The starting design is a helical minibinder of 86 residues, and the prediction finds no settled place for it on its target, the protein with UniProt accession A7UA95 (possibly a single domain of it). All structures and outcomes described here come from a model, not from experiment.

Target sequence: ASLSLLSISDLVPDLQFIFFWMSNAIEILYFIQQKSPAYMQTIELMDDKAGSKESLLSATISANEEAMTILEEVIMYTFQQCVYYITKTLYVVLPGLLDCNPFGTEPSSEQCRRAAGVCVCAVCVMPEAVRRVVSVFQTTSDLLQQYQVHSEIQSQMFAYLFFFTNVSLFNQLIDKGPARGWFQRSRVLQIQASVKILLDWAKGAGHNHLAQKFFAKFCSTVTILASPPQQLSQMSWKALCAEHPSLKPVQLHRILTQYQLMAELGPLPIWQPSSEDEAYIYRTVDLLESFENH

Starting design: SDEAERMAEDARRMIEEAQRLAEQGNHEEAIRLLTEAAEIAARSGDPYLIAKVAIEALVIALQTGDEDVIRRAEEALRRAEELMRS

The two are predicted to dock like this:
Amino acid sequence: ASLSLLSISDLVPDLQFIFFWMSNAIEILYFIQQKSPAYMQTIELMDDKAGSKESLLSATISANEEAMTILEEVIMYTFQQCVYYITKTLYVVLPGLLDCNPFGTEPSSEQCRRAAGVCVCAVCVMPEAVRRVVSVFQTTSDLLQQYQVHSEIQSQMFAYLFFFTNVSLFNQLIDKGPARGWFQRSRVLQIQASVKILLDWAKGAGHNHLAQKFFAKFCSTVTILASPPQQLSQMSWKALCAEHPSLKPVQLHRILTQYQLMAELGPLPIWQPSSEDEAYIYRTVDLLESFENH
Amino acid sequence: SDEAERMAEDARRMIEEAQRLAEQGNHEEAIRLLTEAAEIAARSGDPYLIAKVAIEALVIALQTGDEDVIRRAEEALRRAEELMRS
Repeated sequence: ASLSLLSISDLVPDLQFIFFWMSNAIEILYFIQQKSPAYMQTIELMDDKAGSKESLLSATISANEEAMTILEEVIMYTFQQCVYYITKTLYVVLPGLLDCNPFGTEPSSEQCRRAAGVCVCAVCVMPEAVRRVVSVFQTTSDLLQQYQVHSEIQSQMFAYLFFFTNVSLFNQLIDKGPARGWFQRSRVLQIQASVKILLDWAKGAGHNHLAQKFFAKFCSTVTILASPPQQLSQMSWKALCAEHPSLKPVQLHRILTQYQLMAELGPLPIWQPSSEDEAYIYRTVDLLESFENH
Repeated sequence: SDEAERMAEDARRMIEEAQRLAEQGNHEEAIRLLTEAAEIAARSGDPYLIAKVAIEALVIALQTGDEDVIRRAEEALRRAEELMRS
């Protein structure tokens, strides 16, 4: 299949194998950690007049350290492989969030069409592009639960997926947005609605705190761009920085520049950077985010 | 035991070489070497060594689509789990 048609369901068998072995390695690691102190204590209580007790204790410590090192490497490696496959799919489907129209989608079923006048069914209005993204997150959640992966590992996985989503959408918006018309108000409101669907999924799945932390830059960008002009133009630079701490000065400056152009608020600068930020608003090396900073 | 330690060292060297071969794109030789390491790991009875070899082989096999290696790796990890629980 082409890269544009890649589906998370095609990767499920591969992910099942990797999650299975990651979960087993984690379980084995915890077993060793729980049993090692008791075994060491057993050695300490041995009646050892011949002096071999010290050699046995040293060998046991070394064997435990080697075993835990190997298992930690296996866990890290399998985690990285899961992330690789999942983010490969996310990379393909995320751009669709920027182009879809969540308000204009016809109901997908006859039952939803019949109720369209008073329809409250979120499934009926979910655009295909948003559904593909949510499906990646939902499938990942289902697999992690199926294999009973430790909750801390699950949190790390979703933290990275939200980080990846954040970087991917932010960079594309900044880089391609002017040429694609993504800064136009009607388009921004459509993007905001699509993002809300993903955020609602994150809240329902118990990951709201991870989305708030790691998806913050893109969400802040959309919030600023969606603001009514009278409200935004009355806010100082300092107030905007305080409300949107995830945005670097160069990023905030670029977003406000595009906003001023889109809202036709004239050529004169409206927002005056603080003196400490003034040196940084033109640092284009800081404009785009790196996928390596997680 | 001296023999068990030697087997583990031999298997570890094979794993490191297989990783190097896989990084160079020589997946066929990496799998051959990991298959040899898996035999040593199985004889050793060391479940952690068995698991390590199986995971390394599985990652390569998923990239190449080698279903036979996938099945053997799955069996080896089940065996390692059983040994750890006993």

Each design is made from, and compared with, the best one so far, called the reference. Residues belong to the binder unless assigned to the target.

Glu74→Leu, in helix 4, leaves the prediction as poor as before. Neither version docks in a definite way, so no contacts can be compared, and trading this charge for a hydrophobic side chain is not enough alone. The starting design remains the reference.

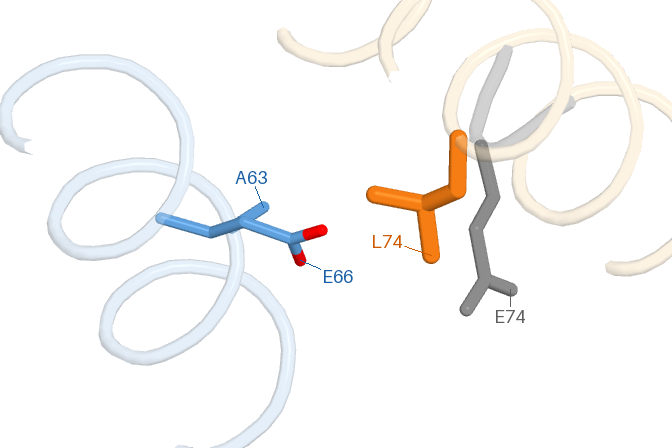
Glu74→Leu with target Ala63 and Glu66, the old binder overlaid on the new pose; the old side chain is gray, the new one orange and target residues blue. These views use one predicted model apiece and draw its polar contacts as dashes; some don't hold up in repeat predictions, and the text doesn't count them.

With Leu58→Ile, in helix 3, predicted affinity increases greatly. The previously unplaced binder now adopts a defined position, with Ile58 against target Trp21, Asn24 and Ala25. Isoleucine matches leucine in size but branches closer to the backbone, which suggests that this patch is sensitive to shape. This design becomes the reference.

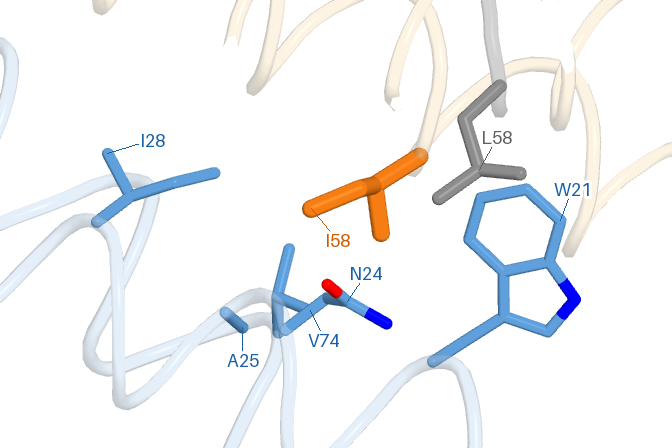
Leu58→Ile with target Trp21, Asn24 and Ala25, the old binder overlaid on the new pose.

Lys52→Met, Ile55→Leu and Ile60→Ala, all in helix 3, together probably come out behind in the prediction. Met52 rests against target Glu66 and Ala67 but cannot keep lysine's salt bridge to that glutamate. Leu55 adds target Ile28 to the Ala67, Ile70 and Leu71 that Ile55 touches, and position 60 has no stable contact either way. Tyr48 also loses its hydrogen bond to target Asn64. The polar losses may outweigh the added packing, and the replacements are dropped.

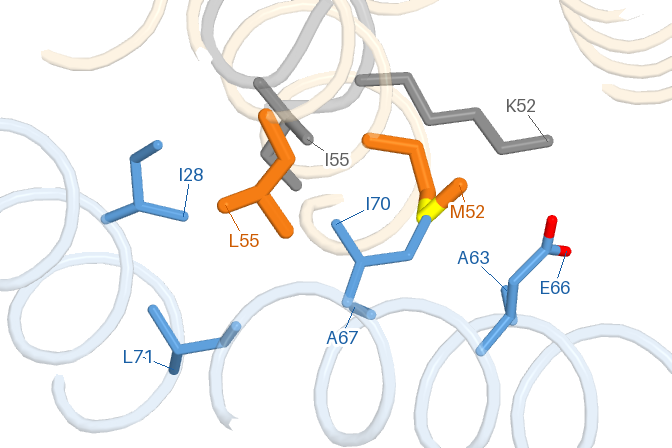
Ile55→Leu and Lys52→Met with target Ile28, Glu66, Ala67, Ile70 and Leu71.

The design carrying Ile55→Leu, Ile70→Phe and Glu74→Ala is far less likely to bind, by the model. In the reference, helix 4 sets the binder's Ile70 against target Phe17, and Glu74 against target Phe20 and Trp21; now the binder has no reliable placement. Phenylalanine may be too bulky, or alanine too short to cover the rings, but the effects cannot be separated. The reference stands.

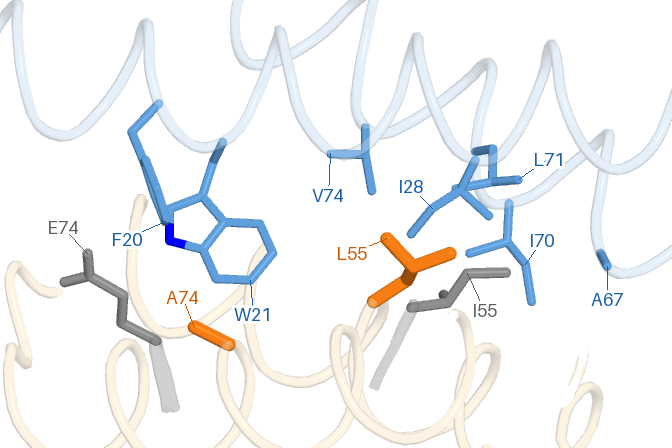
Ile55→Leu and Glu74→Ala with target Phe20, Trp21, Ile28 and Leu71.

When Ile55→Leu is combined with Val59→Ile and Glu81→Arg, predicted affinity decreases sharply. Beforehand, Val59 in helix 3 only grazes target Val74, as Glu81 in helix 4 does target Asn24. Afterwards no definite complex is predicted. Such light contacts do not explain so large a loss, and the set is discarded.

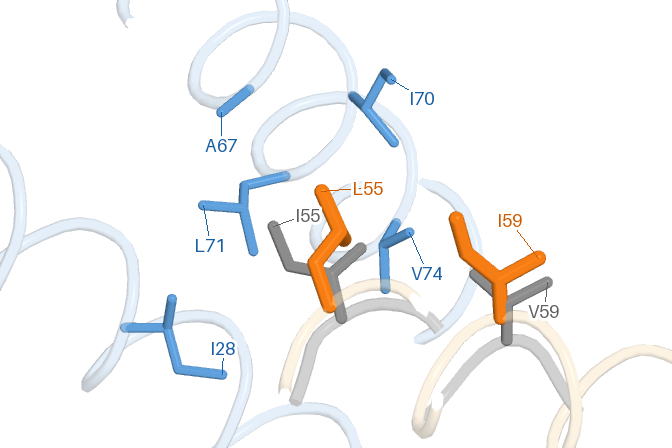
Ile55→Leu and Val59→Ile with target Ile28, Ala67, Ile70, Leu71 and Val74.

Asp46→Leu, Ile70→Leu, Glu81→Tyr and Met84→Phe put the design far behind in the prediction. In the reference, loop residue Asp46 brushes target Tyr39, while helix 4 meets target Phe17 through Ile70, target Asn24 lightly through Glu81, and target Ile28 and Phe31 through Met84. The more hydrophobic variant has no clear binding position. Its rigid rings may fit poorly, though no single replacement can be blamed, and none is kept.

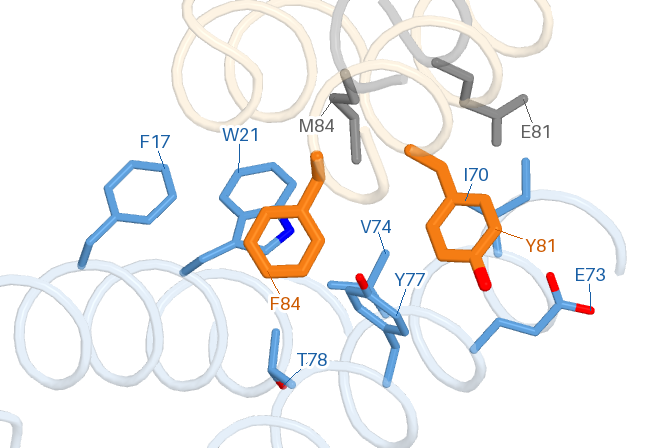
Met84→Phe and Glu81→Tyr with target Phe17, Trp21, Val74 and Tyr77, the old binder overlaid on the new pose.

With Thr35→Leu, Ile55→Leu, Glu56→Thr, Ala76→Val and Glu81→Arg, the design comes out slightly ahead in the prediction. Where Glu81 hardly reaches the target, Arg81 forms a hydrogen bond to target Asn24 and a salt bridge with target Glu27. Leu55 again adds target Ile28, and positions 35, 56 and 76 make no lasting contact. Tyr48 gains contact with target Ser36 but loses its hydrogen bond to target Asn64. The new charge pair is a plausible, though not isolated, cause. All five replacements enter the reference. Since Leu55 and Arg81 are tolerated here, Val59→Ile becomes the main suspect in the earlier design that shares them.

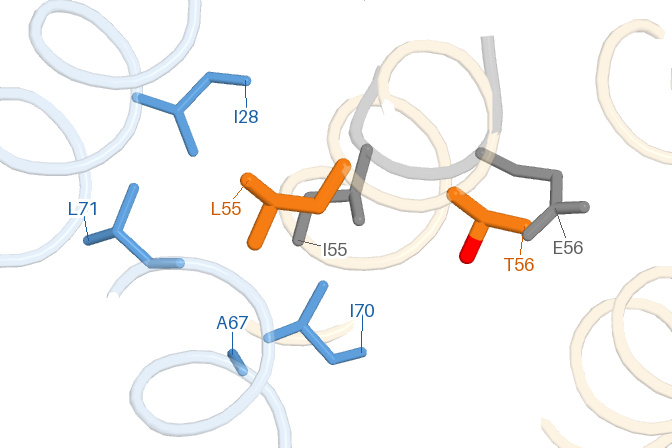
Ile55→Leu and Glu56→Thr with target Ile28, Ala67, Ile70 and Leu71.

Leu77→Phe and Arg81→Lys, in helix 4, leave predicted affinity about the same. Phe77 keeps leucine's contacts with target Trp21 and Asn24 and reaches target Ile28, as Met84 now does. Lys81 holds the salt bridge but not the hydrogen bond, and Tyr48 leaves target Ser36. Gains and losses may cancel, and the reference is retained.

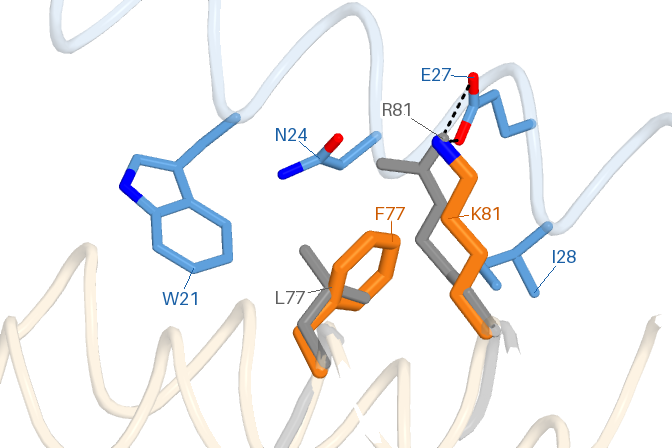
Leu77→Phe and Arg81→Lys with target Trp21, Asn24, Glu27 and Ile28.

After Thr56→Arg, in helix 3, the design is about as likely to bind, by the model. Threonine has no stable partner on the target, whereas the longer arginine lies against target Ile70. This extra contact apparently adds little, and Thr56 stays.

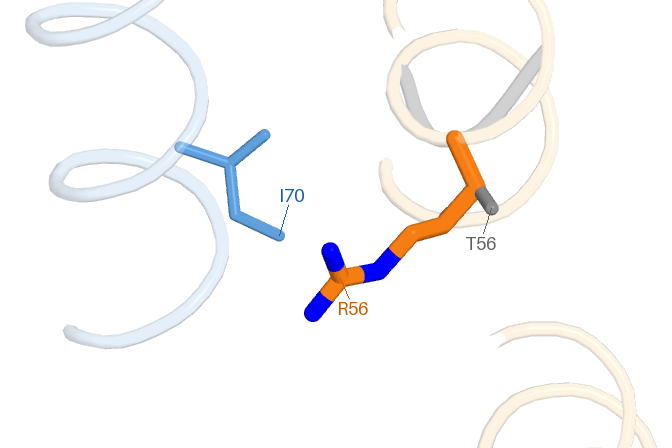
Thr56→Arg with target Ile70.

Ala57→Ser, also in helix 3, comes out roughly level in the prediction. Neither side chain consistently meets the target. Elsewhere Met84 gains contact with target Ile28 and Arg81 loses its salt bridge to target Glu27, a hint that this bridge is not decisive alone. The replacement is not adopted.

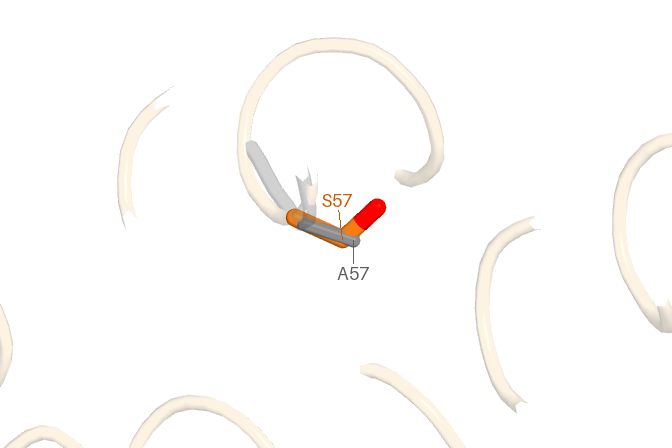
Ala57→Ser, with no target residue near enough to be drawn.

With Leu55→Ile, Arg78→Trp and Arg81→Lys, predicted affinity increases slightly. Ile55 touches the same target residues as Leu55. In helix 4, Trp78 just reaches target Phe20, where Arg78 has no stable contact. Lys81 keeps both of arginine's polar interactions and also lies against target Glu27. Tyr48 regains its hydrogen bond to target Asn64, and Met84 meets target Ile28. The gain may be the sum of these small adjustments, and all three replacements pass into the reference.

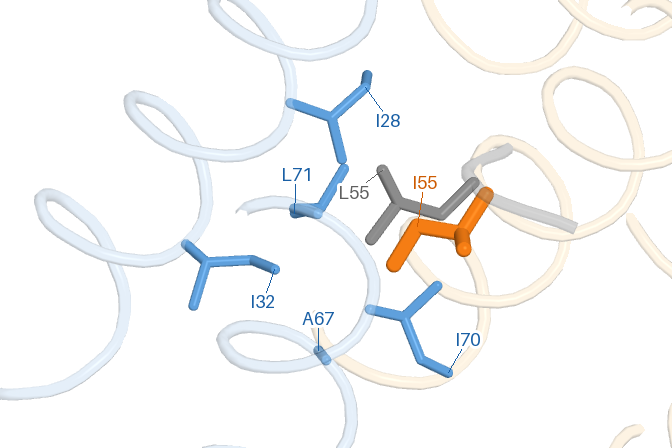
Leu55→Ile with target Ile28, Ile32, Ala67, Ile70 and Leu71.

Ile55→Leu, Gln63→Lys and Trp78→Arg make little difference to predicted affinity. Leu55 adds target Ala25, position 63 in helix 3 stays off the interface, and Arg78 gives up the light touch on target Phe20. Lys52 and Ile58 gain packing, while Ala51 and Leu77 lose some and Tyr48 loses its hydrogen bond to target Asn64. Contacts seem redistributed rather than improved, and the reference holds.

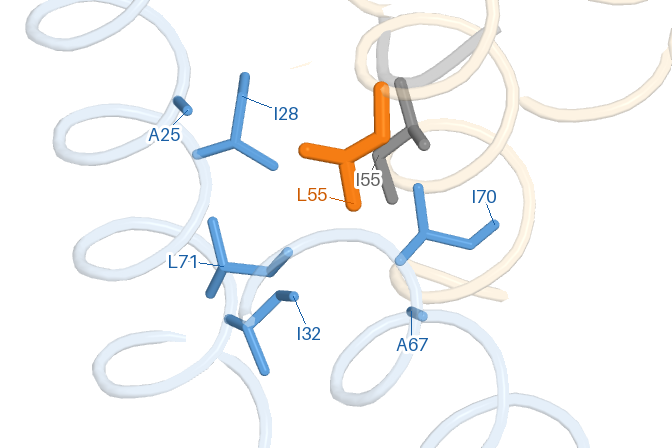
Ile55→Leu with target Ala25, Ile28, Ala67, Ile70 and Leu71.

The combination of Ile55→Leu, Ala57→Ser and Trp78→Arg is about even with the reference in the prediction. Leu55 keeps isoleucine's partners, while the marginal contacts of Ala57 with target Trp21 and of Trp78 with target Phe20 disappear. Lys52 and Ile58 again gain packing, as Tyr48 loses its bond to target Asn64 and Leu77 leaves target Phe20. Trp78 thus appears to contribute little alone. These replacements are not carried forward.

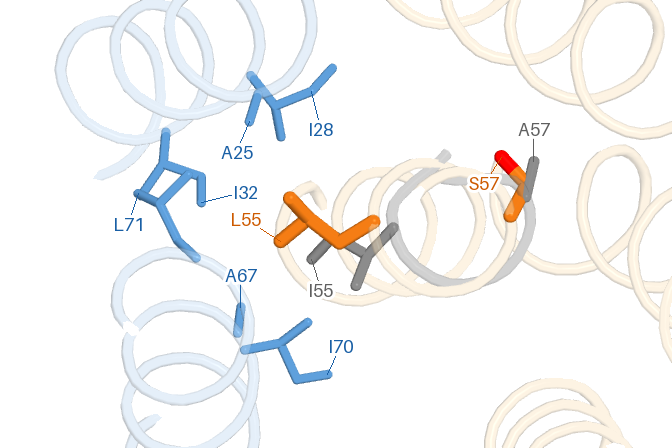
Ile55→Leu and Ala57→Ser with target Ala25, Ile28, Ala67, Ile70 and Leu71.

Ala38→Val, in helix 2, leaves predicted affinity essentially unchanged. Neither residue engages the target. Leu77 gains target Ile28 and Arg85 forms a salt bridge with target Glu27, while Asp46, Pro47 and Tyr48 lose contact with target Tyr39, Lys35 and Ile32, respectively. These shifts may offset one another, and Ala38 is kept.

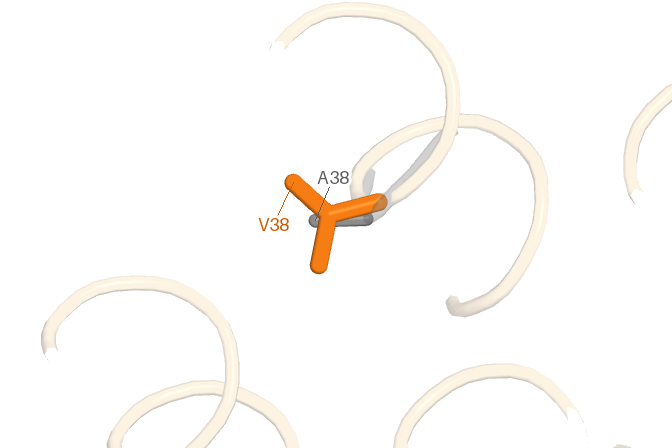
Ala38→Val, with no target residue close enough to appear.

The best design overall carries Thr35→Leu, Glu56→Thr, Leu58→Ile, Ala76→Val, Arg78→Trp and Glu81→Lys. Its interface is predicted with confidence, and by the model it is far more likely to bind than the starting design.

Its sequence is: SDEAERMAEDARRMIEEAQRLAEQGNHEEAIRLLLEAAEIAARSGDPYLIAKVAITAIVIALQTGDEDVIRRAEEVLWRAKELMRS

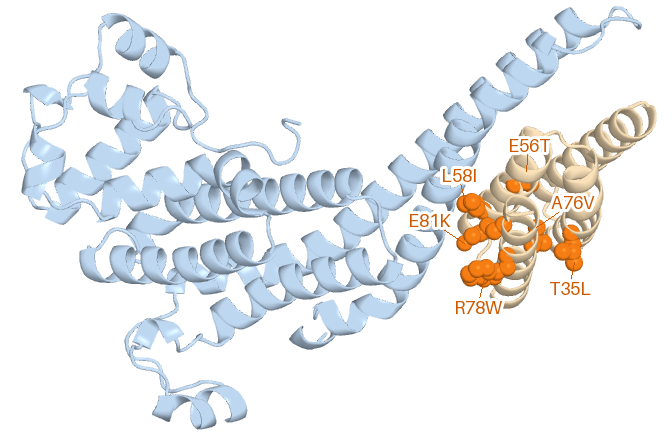
The whole final complex, with the target pale blue, the binder pale orange and side chains that differ from the start as orange spheres.

The predictions favor a binder whose helices 3 and 4 cover a largely hydrophobic, helical face of the target with closely fitting side chains. The clearest preference is for isoleucine over leucine at position 58, beside target Trp21 and Ala25. Position 55 accepts either residue against target Ile28, Ala67, Ile70 and Leu71. Pro47, Tyr48, Ala51 and Met84 cover the region around target Phe31 and Ile32, while Leu62, Ile70, Glu74 and Leu77 cover the aromatic cluster of target Phe17, Phe20 and Trp21. Positive charge appears to suit the target's nearby glutamates: lysine at position 52 for target Glu66, and lysine or arginine at 81 for target Glu27.

The single replacements at positions 38, 56 and 57 offer no predicted gain. On evidence from combined replacements only, the model argues against removing the charge at position 52, enlarging Val59, replacing the binder's Ile70, shortening Glu74 to alanine, or placing aromatic rings at positions 81 and 84.